Reading the interface between a nanobody and RsfS

The surface of the ribosomal silencing factor RsfS covered by this nanobody spanned several strands, a neighbouring helical stretch and nearby loops. It combined a patch of aromatic and aliphatic side chains with acidic groups that could accept hydrogen bonds or pair with a positive charge.

The target, from the bacterial candidate phyla, had this sequence: MEKKVKMIVDAILEKKGLNTVVIDLTEISPFTDYFIITTGISSVQTNAIKENIYRKLKKTYKNVNIEGENAGVWILMDYGDVVVHIFQQEERERYSLESLWADGKVTYIGDEDVS

The nanobody started as: QVQLQESGGGLVQAGGSLRLSCAASGRTFELYSMGWYRQAPGKEREFVATISFLGSTNYADSVKGRFTISRDNAKNTVYLQMNSLKPEDTAVYYCAASRIFITPQRLTGEEYYDYWGQGTQVTVSS

The two are predicted to dock like this:
Amino acid sequence: MEKKVKMIVDAILEKKGLNTVVIDLTEISPFTDYFIITTGISSVQTNAIKENIYRKLKKTYKNVNIEGENAGVWILMDYGDVVVHIFQQEERERYSLESLWADGKVTYIGDEDVS
Amino acid sequence: QVQLQESGGGLVQAGGSLRLSCAASGRTFELYSMGWYRQAPGKEREFVATISFLGSTNYADSVKGRFTISRDNAKNTVYLQMNSLKPEDTAVYYCAASRIFITPQRLTGEEYYDYWGQGTQVTVSS
């Protein structure tokens, strides 16, 4: 699990995803273990992030359902145990997923690296 | 909390059509994935259809091609259009809502839905 999350986070950072958050849901959700939330500044960047995640994981984790690619304002990559949410900024602020799931263990990428 | 109220059930002849509606109370309806379930007497409740918060759909094999789920976020309403109805479709139909934010292919189990309506009876006569 940590390896899969790290691969996804690394792929996000390679494509300059902003404000990346990992939410550990293992104590509160039976349906998935992690949300990974990040931001792209445009539909081009959100799709570039999605493509890089897909390409890096497809060798090991082939089972994924992807939604929202056409508009590129909220792309969801559902790997079952990990669900990746790639937003443009306005849509991310509108829905505030990290506030809705605040009972999970939240890690801000960058904060983990500092400590 | 969201509250759900189904309507549009009734008696219909085999081969006929019926449209169910599910009105939701709440200001964030667009964040819910919505599903329809049904329960015939003496049977377990079964999945019929779901529509994700992003508009993608999934159907049980038994209703594919005959039933269509849709949503109107401006009216906080989800619909189930049921065509080519069969006596086997006779059941109480339940509307359900989920905020799990996964794809509809995974939203087939009752455990994924936290909010349920009280149901509407659909009876299909031969």

All structures and effects on binding here were computed, and none was measured. Residues are numbered sequentially along each chain, not by an antibody scheme. Each round compared a variant with the parent sequence, the best design up to that point.

Round 1 paired I100L with Y112I in CDR3 and was predicted to weaken binding. The binder's Ile100 and Tyr112 had both rested against Phe31 in a target loop. Reshaping both may have loosened their fit around that ring, but the variant had no reliable modelled pose, and the parent sequence stayed.

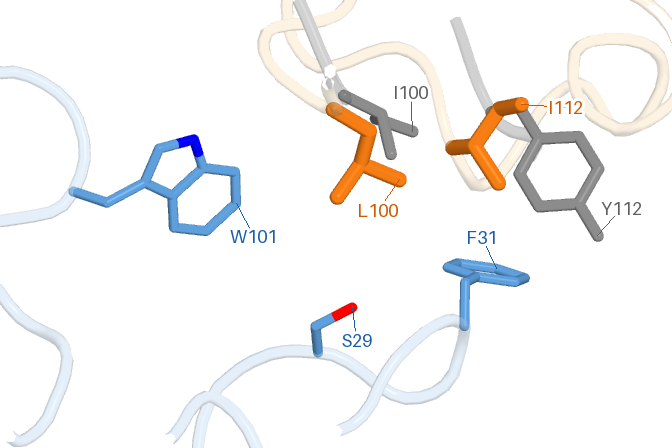
I100L and Y112I are shown near target Ser29, Phe31 and Trp101, with old side chains gray, new ones orange and target residues blue. Each close-up shows one of several predicted models, with close polar atoms joined by dashes; the description keeps to bonds found in a majority of the models.

In round 2, L31I and Y112W were expected to reduce affinity. Leu31 in CDR1 had lain against target Trp74 and Tyr95. Isoleucine branches closer to the backbone, and tryptophan needs more room than tyrosine, so either could have fitted poorly. The variant's contacts remained uncertain.

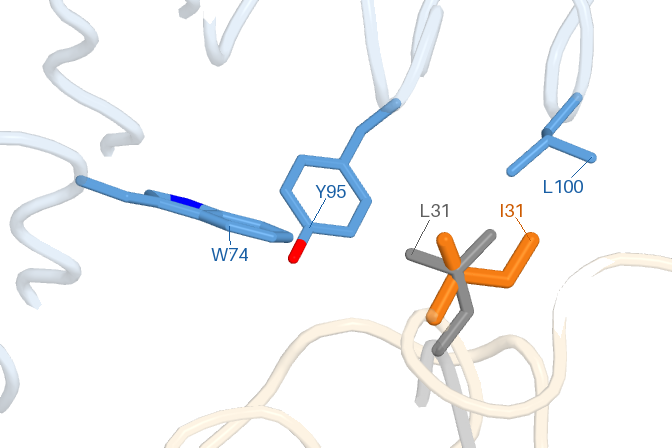
L31I is shown beside target Trp74, Tyr95 and Leu100.

L54V and Y112N, in round 3, were also predicted to weaken binding. Leu54 in CDR2 had touched target Glu67 and Trp74. Valine has less reach, and asparagine offers target Phe31 no ring, although no dependable pose was available to support either explanation.

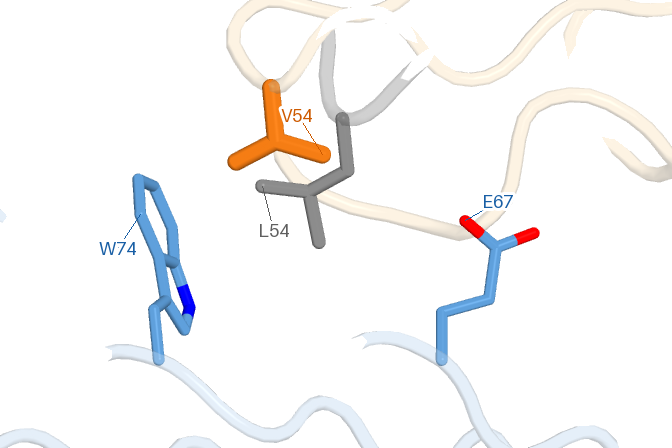
L54V appears with target Glu67 and Trp74.

Round 4 introduced F101Y and T103S in CDR3, a pair predicted to strengthen binding. The binder's Phe101 had contacted target Phe35, Trp74, Leu97, Leu100 and Trp101, of which tyrosine kept only the leucines. Ser103 preserved threonine's packing against target Asn65 and Asp78 and its hydrogen bonds to Asp78, while binder Glu111 left target Phe31. These contacts did not explain the gain. Both mutations entered the parent sequence.

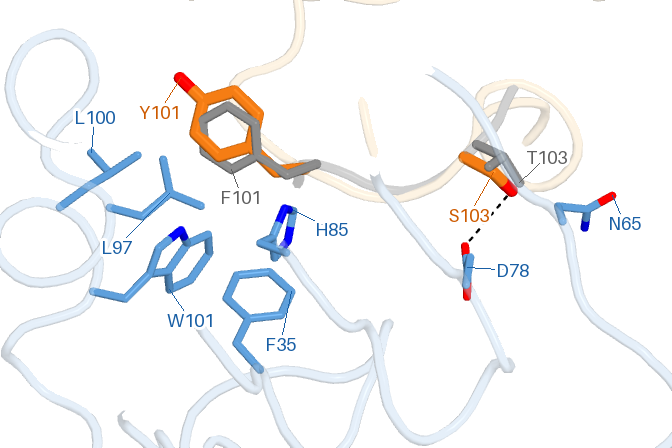
F101Y and T103S are shown among target Phe35, Asn65, Asp78, Leu97, Leu100 and Trp101.

Round 5 combined L54A and R106Y and was expected to reduce affinity sharply. Arg106 in CDR3 had formed a salt bridge with target Asp78 and hydrogen bonds to the target backbone at Phe31 and Gly80. Tyrosine lacks that charge, and alanine removes most of Leu54's packing surface. Both losses may have mattered, but the variant could not be placed reliably.

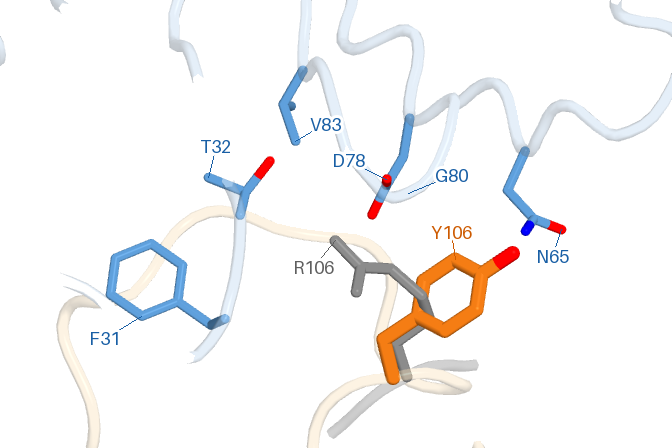
R106Y is drawn near target Phe31, Asp78 and Gly80.

With S52R and R106W, round 6 was predicted to weaken binding greatly. Ser52 in CDR2 had hydrogen-bonded to target Glu67. Arginine complements that acid in charge but may have been too long, while tryptophan could not reproduce Arg106's salt bridge. No trustworthy pose emerged.

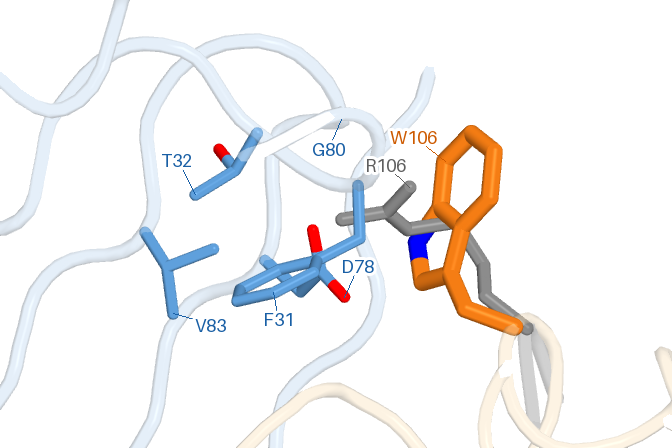
R106W is overlaid on the earlier design's pose, near target Phe31, Asp78 and Gly80.

The round 7 mutations, L54I and P104A, were expected to enhance affinity. Ile54 met target Glu67 and Trp74 as leucine had. In CDR3, Pro104 had only grazed Glu67, whereas Ala104 made a backbone hydrogen bond to it, plausibly because alanine has the amide hydrogen that proline lacks. Elsewhere, binder Glu30 gained a backbone hydrogen bond to target Tyr95, and binder Ser56 lost its bond to Glu67. Both mutations were carried forward.

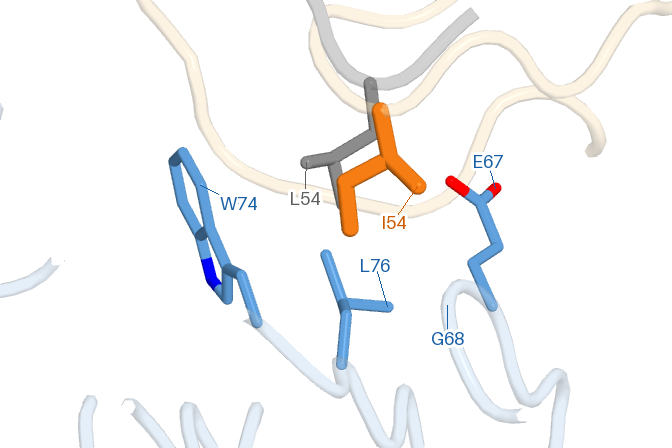
L54I is shown with target Glu67, Gly68, Trp74 and Leu76.

Round 8 tried R99L and Y101N, which left predicted binding about the same. Leu99 in CDR3 leaned on target Leu100 as arginine had. Binder Tyr101 had by then contacted target Trp74, Leu97 and Leu100. Asparagine instead touched target Phe35 and hydrogen-bonded to target Trp101, keeping a backbone bond to His85. The new contacts may have offset the lost packing, and neither mutation was kept.

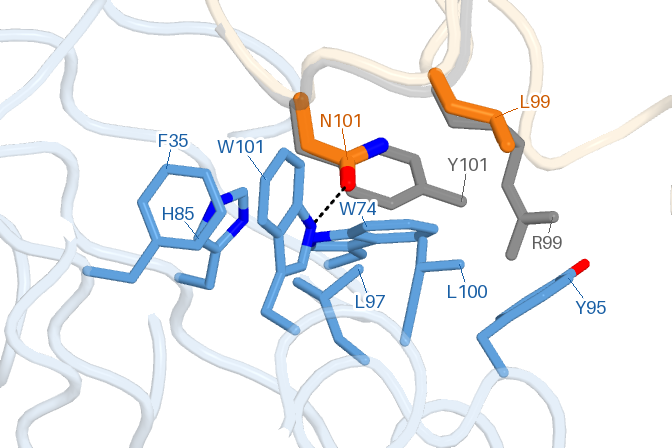
Y101N and R99L appear among target Phe35, Trp74, His85, Leu97, Leu100 and Trp101.

In round 9, I54L, R99A and E111G were together predicted to strengthen binding. The restored Leu54 kept the same partners. Ala99 gave up arginine's contact with target Leu100 and only brushed target Trp101, while Gly111, replacing a glutamate with no stable partner, scarcely reached target Phe31. The benefit may have been indirect, since binder Glu30, Leu31 and Tyr101 gained packing against target Tyr95, Trp74 and Trp101 respectively, though Glu30 lost its backbone bond. This variant became the parent sequence.

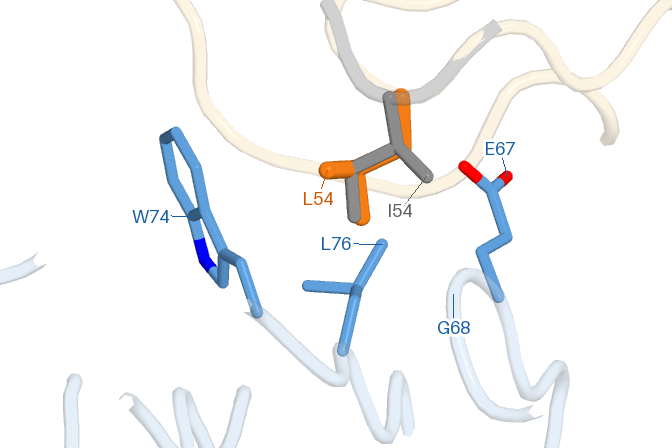
I54L is drawn beside target Glu67, Gly68, Trp74 and Leu76.

I100P and Q105S followed in round 10 and were expected to reduce affinity. Binder Pro100 still met target Phe31, and Ser105 exchanged glutamine's packing against target Asn65 for a hydrogen bond. However, binder Ser103 lost its own bond to Asn65. That trade, or proline's restriction of the CDR3 backbone, may have been the cost.

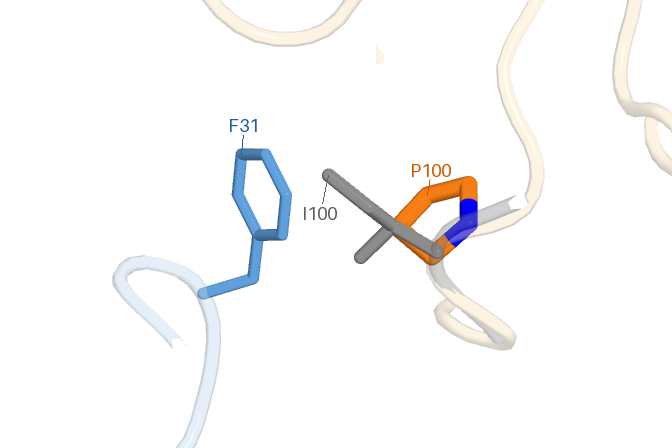
I100P is shown next to target Phe31.

Round 11 brought together L54H, I102F and Y112F and was predicted to weaken binding severely. Binder Ile102 had lightly touched target Leu76, Asp78 and Val83, but a ring may not have fitted there. Histidine also made position 54 more polar, and position 112 lost its hydroxyl. With the pose uncertain, the cause remained open.

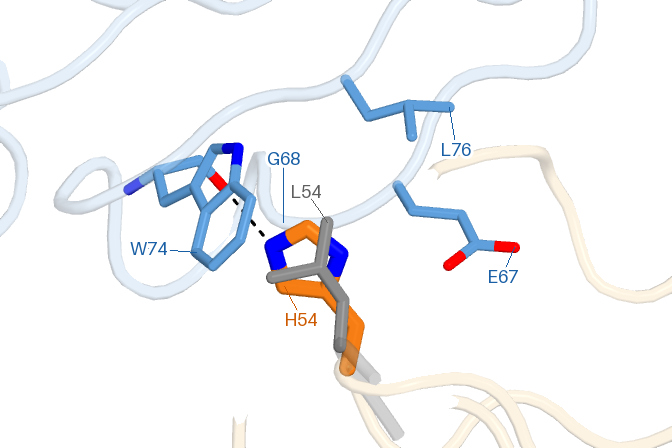
L54H appears near target Glu67, Gly68, Trp74 and Leu76.

For round 12, L31Y and R106N were expected to reduce affinity. Binder Tyr31 stayed against target Tyr95 and hydrogen-bonded to the backbone of Arg94, but lost leucine's contact with Trp74. Asn106 offered a hydrogen bond to target Asp78 in place of arginine's salt bridge and loop contacts. The new bonds apparently did not repay those losses.

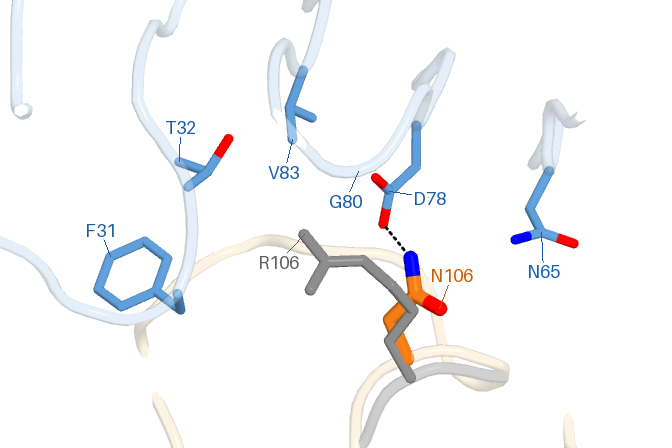
R106N is shown with target Phe31, Asp78 and Gly80.

Round 13 made Y101L and G111E, which were predicted to strengthen binding. Binder Tyr101 had contacted target Phe35, Leu97, Leu100 and Trp101, with a backbone bond to His85. Leucine settled against just His85 and Leu97, while the restored Glu111 lay against target Phe31. A better fit at binder position 101, fuller coverage of Phe31, or both could explain the result. The pair joined the parent sequence.

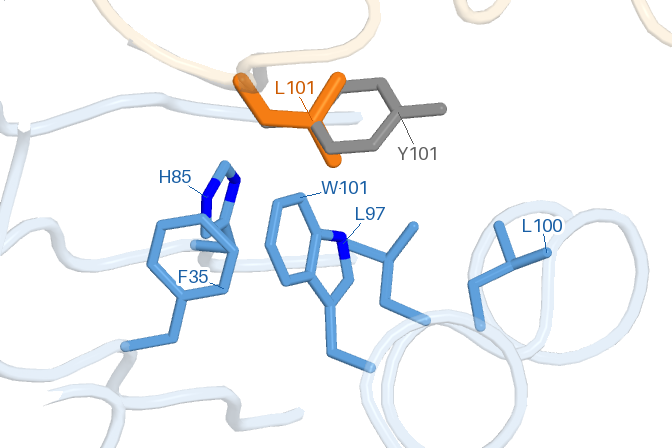
Y101L is drawn among target Phe35, His85, Leu97, Leu100 and Trp101.

In round 14, L31F and Q105H were expected to reduce affinity. The new CDR1 phenylalanine touched target Tyr95 but not Trp74, suggesting that leucine bridged those rings better. His105 maintained packing with target Asn65, although binder Ser103 lost its hydrogen bond there.

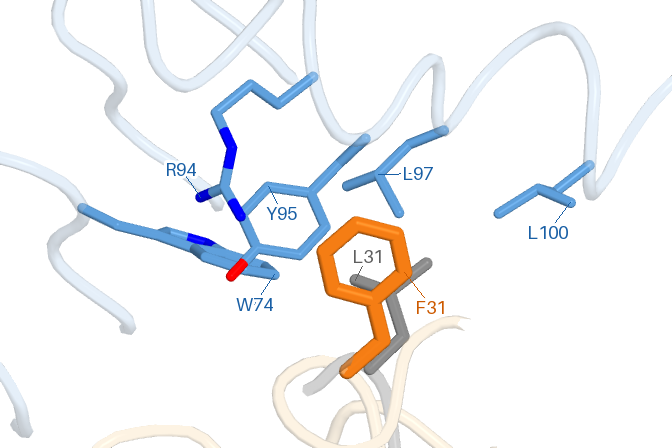
L31F appears beside target Trp74, Arg94 and Tyr95.

L31D, I102V and Y112L, in round 15, were predicted to weaken binding by a wide margin. Binder Asp31 formed a salt bridge with target Arg94 and stayed against Tyr95, but lost Trp74, while binder Glu30 came away from Tyr95. Val102 and Leu112 both touched target Phe31. Putting a charge beside an aromatic patch may have been costly, as may removing Tyr112's ring.

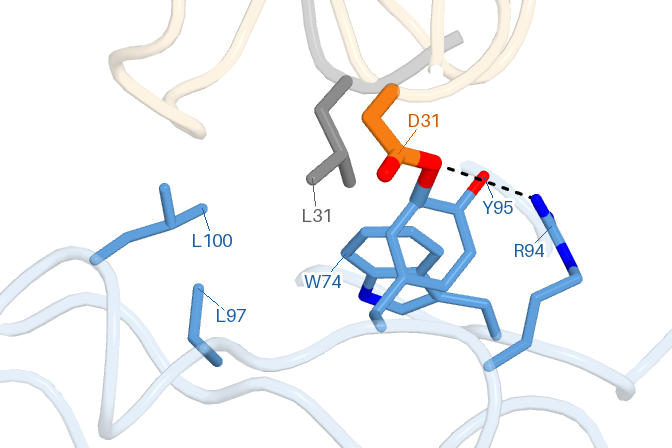
L31D is shown near target Trp74, Arg94 and Tyr95.

Round 16 joined L54R with R106N and was expected to reduce affinity greatly. Arg54 retained contact with target Glu67 and Trp74 and bonded to the latter's backbone, but lost leucine's contact with Leu76. Asn106 again only hydrogen-bonded to target Asp78. Losing the salt bridge probably contributed, perhaps compounded by poorer hydrophobic packing in CDR2.

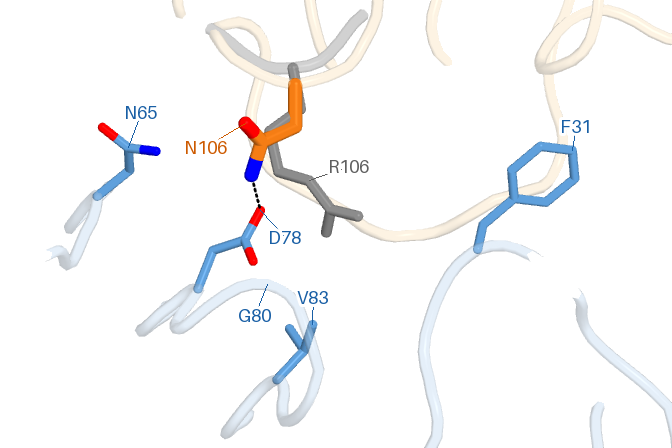
R106N is drawn with target Phe31, Asn65, Asp78 and Gly80.

In round 17, L101F and Q105G were predicted to weaken binding. Phenylalanine reached target Phe35, Leu97, Leu100 and Trp101 but left His85, while glycine nearly abandoned target Asn65. The broader aromatic contact did not rescue the pair, possibly because glycine removed useful packing and made CDR3 more flexible.

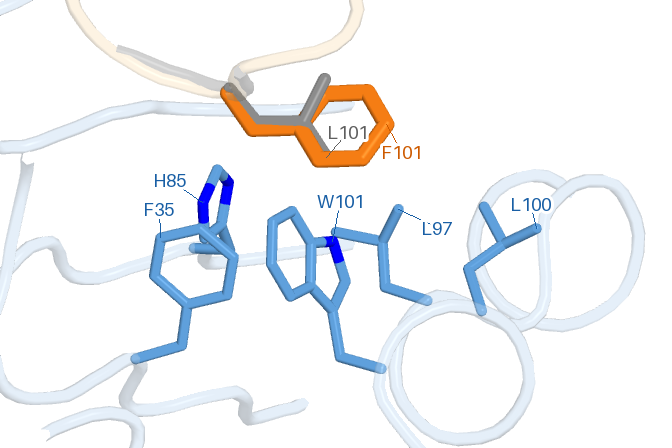
L101F appears among target Phe35, His85, Leu97, Leu100 and Trp101.

The best design overall came from round 13. It differed from the start by R99A, F101L, T103S and P104A, had a confidently modelled interface, and was predicted to bind far more strongly.

Its sequence was: QVQLQESGGGLVQAGGSLRLSCAASGRTFELYSMGWYRQAPGKEREFVATISFLGSTNYADSVKGRFTISRDNAKNTVYLQMNSLKPEDTAVYYCAASAILISAQRLTGEEYYDYWGQGTQVTVSS

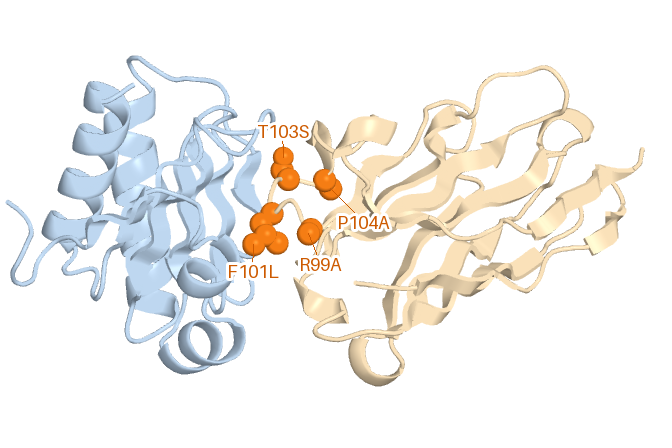
The whole final complex is shown with the target pale blue, the binder pale orange and side chains that differ from the start as orange spheres.

Because mutations always came in groups, preferences at single positions remained inferences. For packing, the predictions favored binder Leu31 across target Trp74 and Tyr95, binder Phe53 and Leu54 over target Trp74 and Leu76, and binder Leu101 against target His85 and Leu97. Isoleucine was tolerated at position 54, and position 101 accepted several kinds of side chain. Around target Phe31, the favored binder residues were Ile100, Glu111 and Tyr112.

For polar contacts, the predictions favored a positively charged Arg106 and a small hydroxyl at binder position 103 facing target Asp78, with Gln105 against target Asn65. Binder Ser52, Ser56 and the backbone of Ala104 supplied hydrogen bonds to target Glu67. The predictions disfavored every variant that replaced binder Leu31, Ile100, Gln105, Arg106 or Tyr112, or that put a shorter, polar or charged side chain at position 54.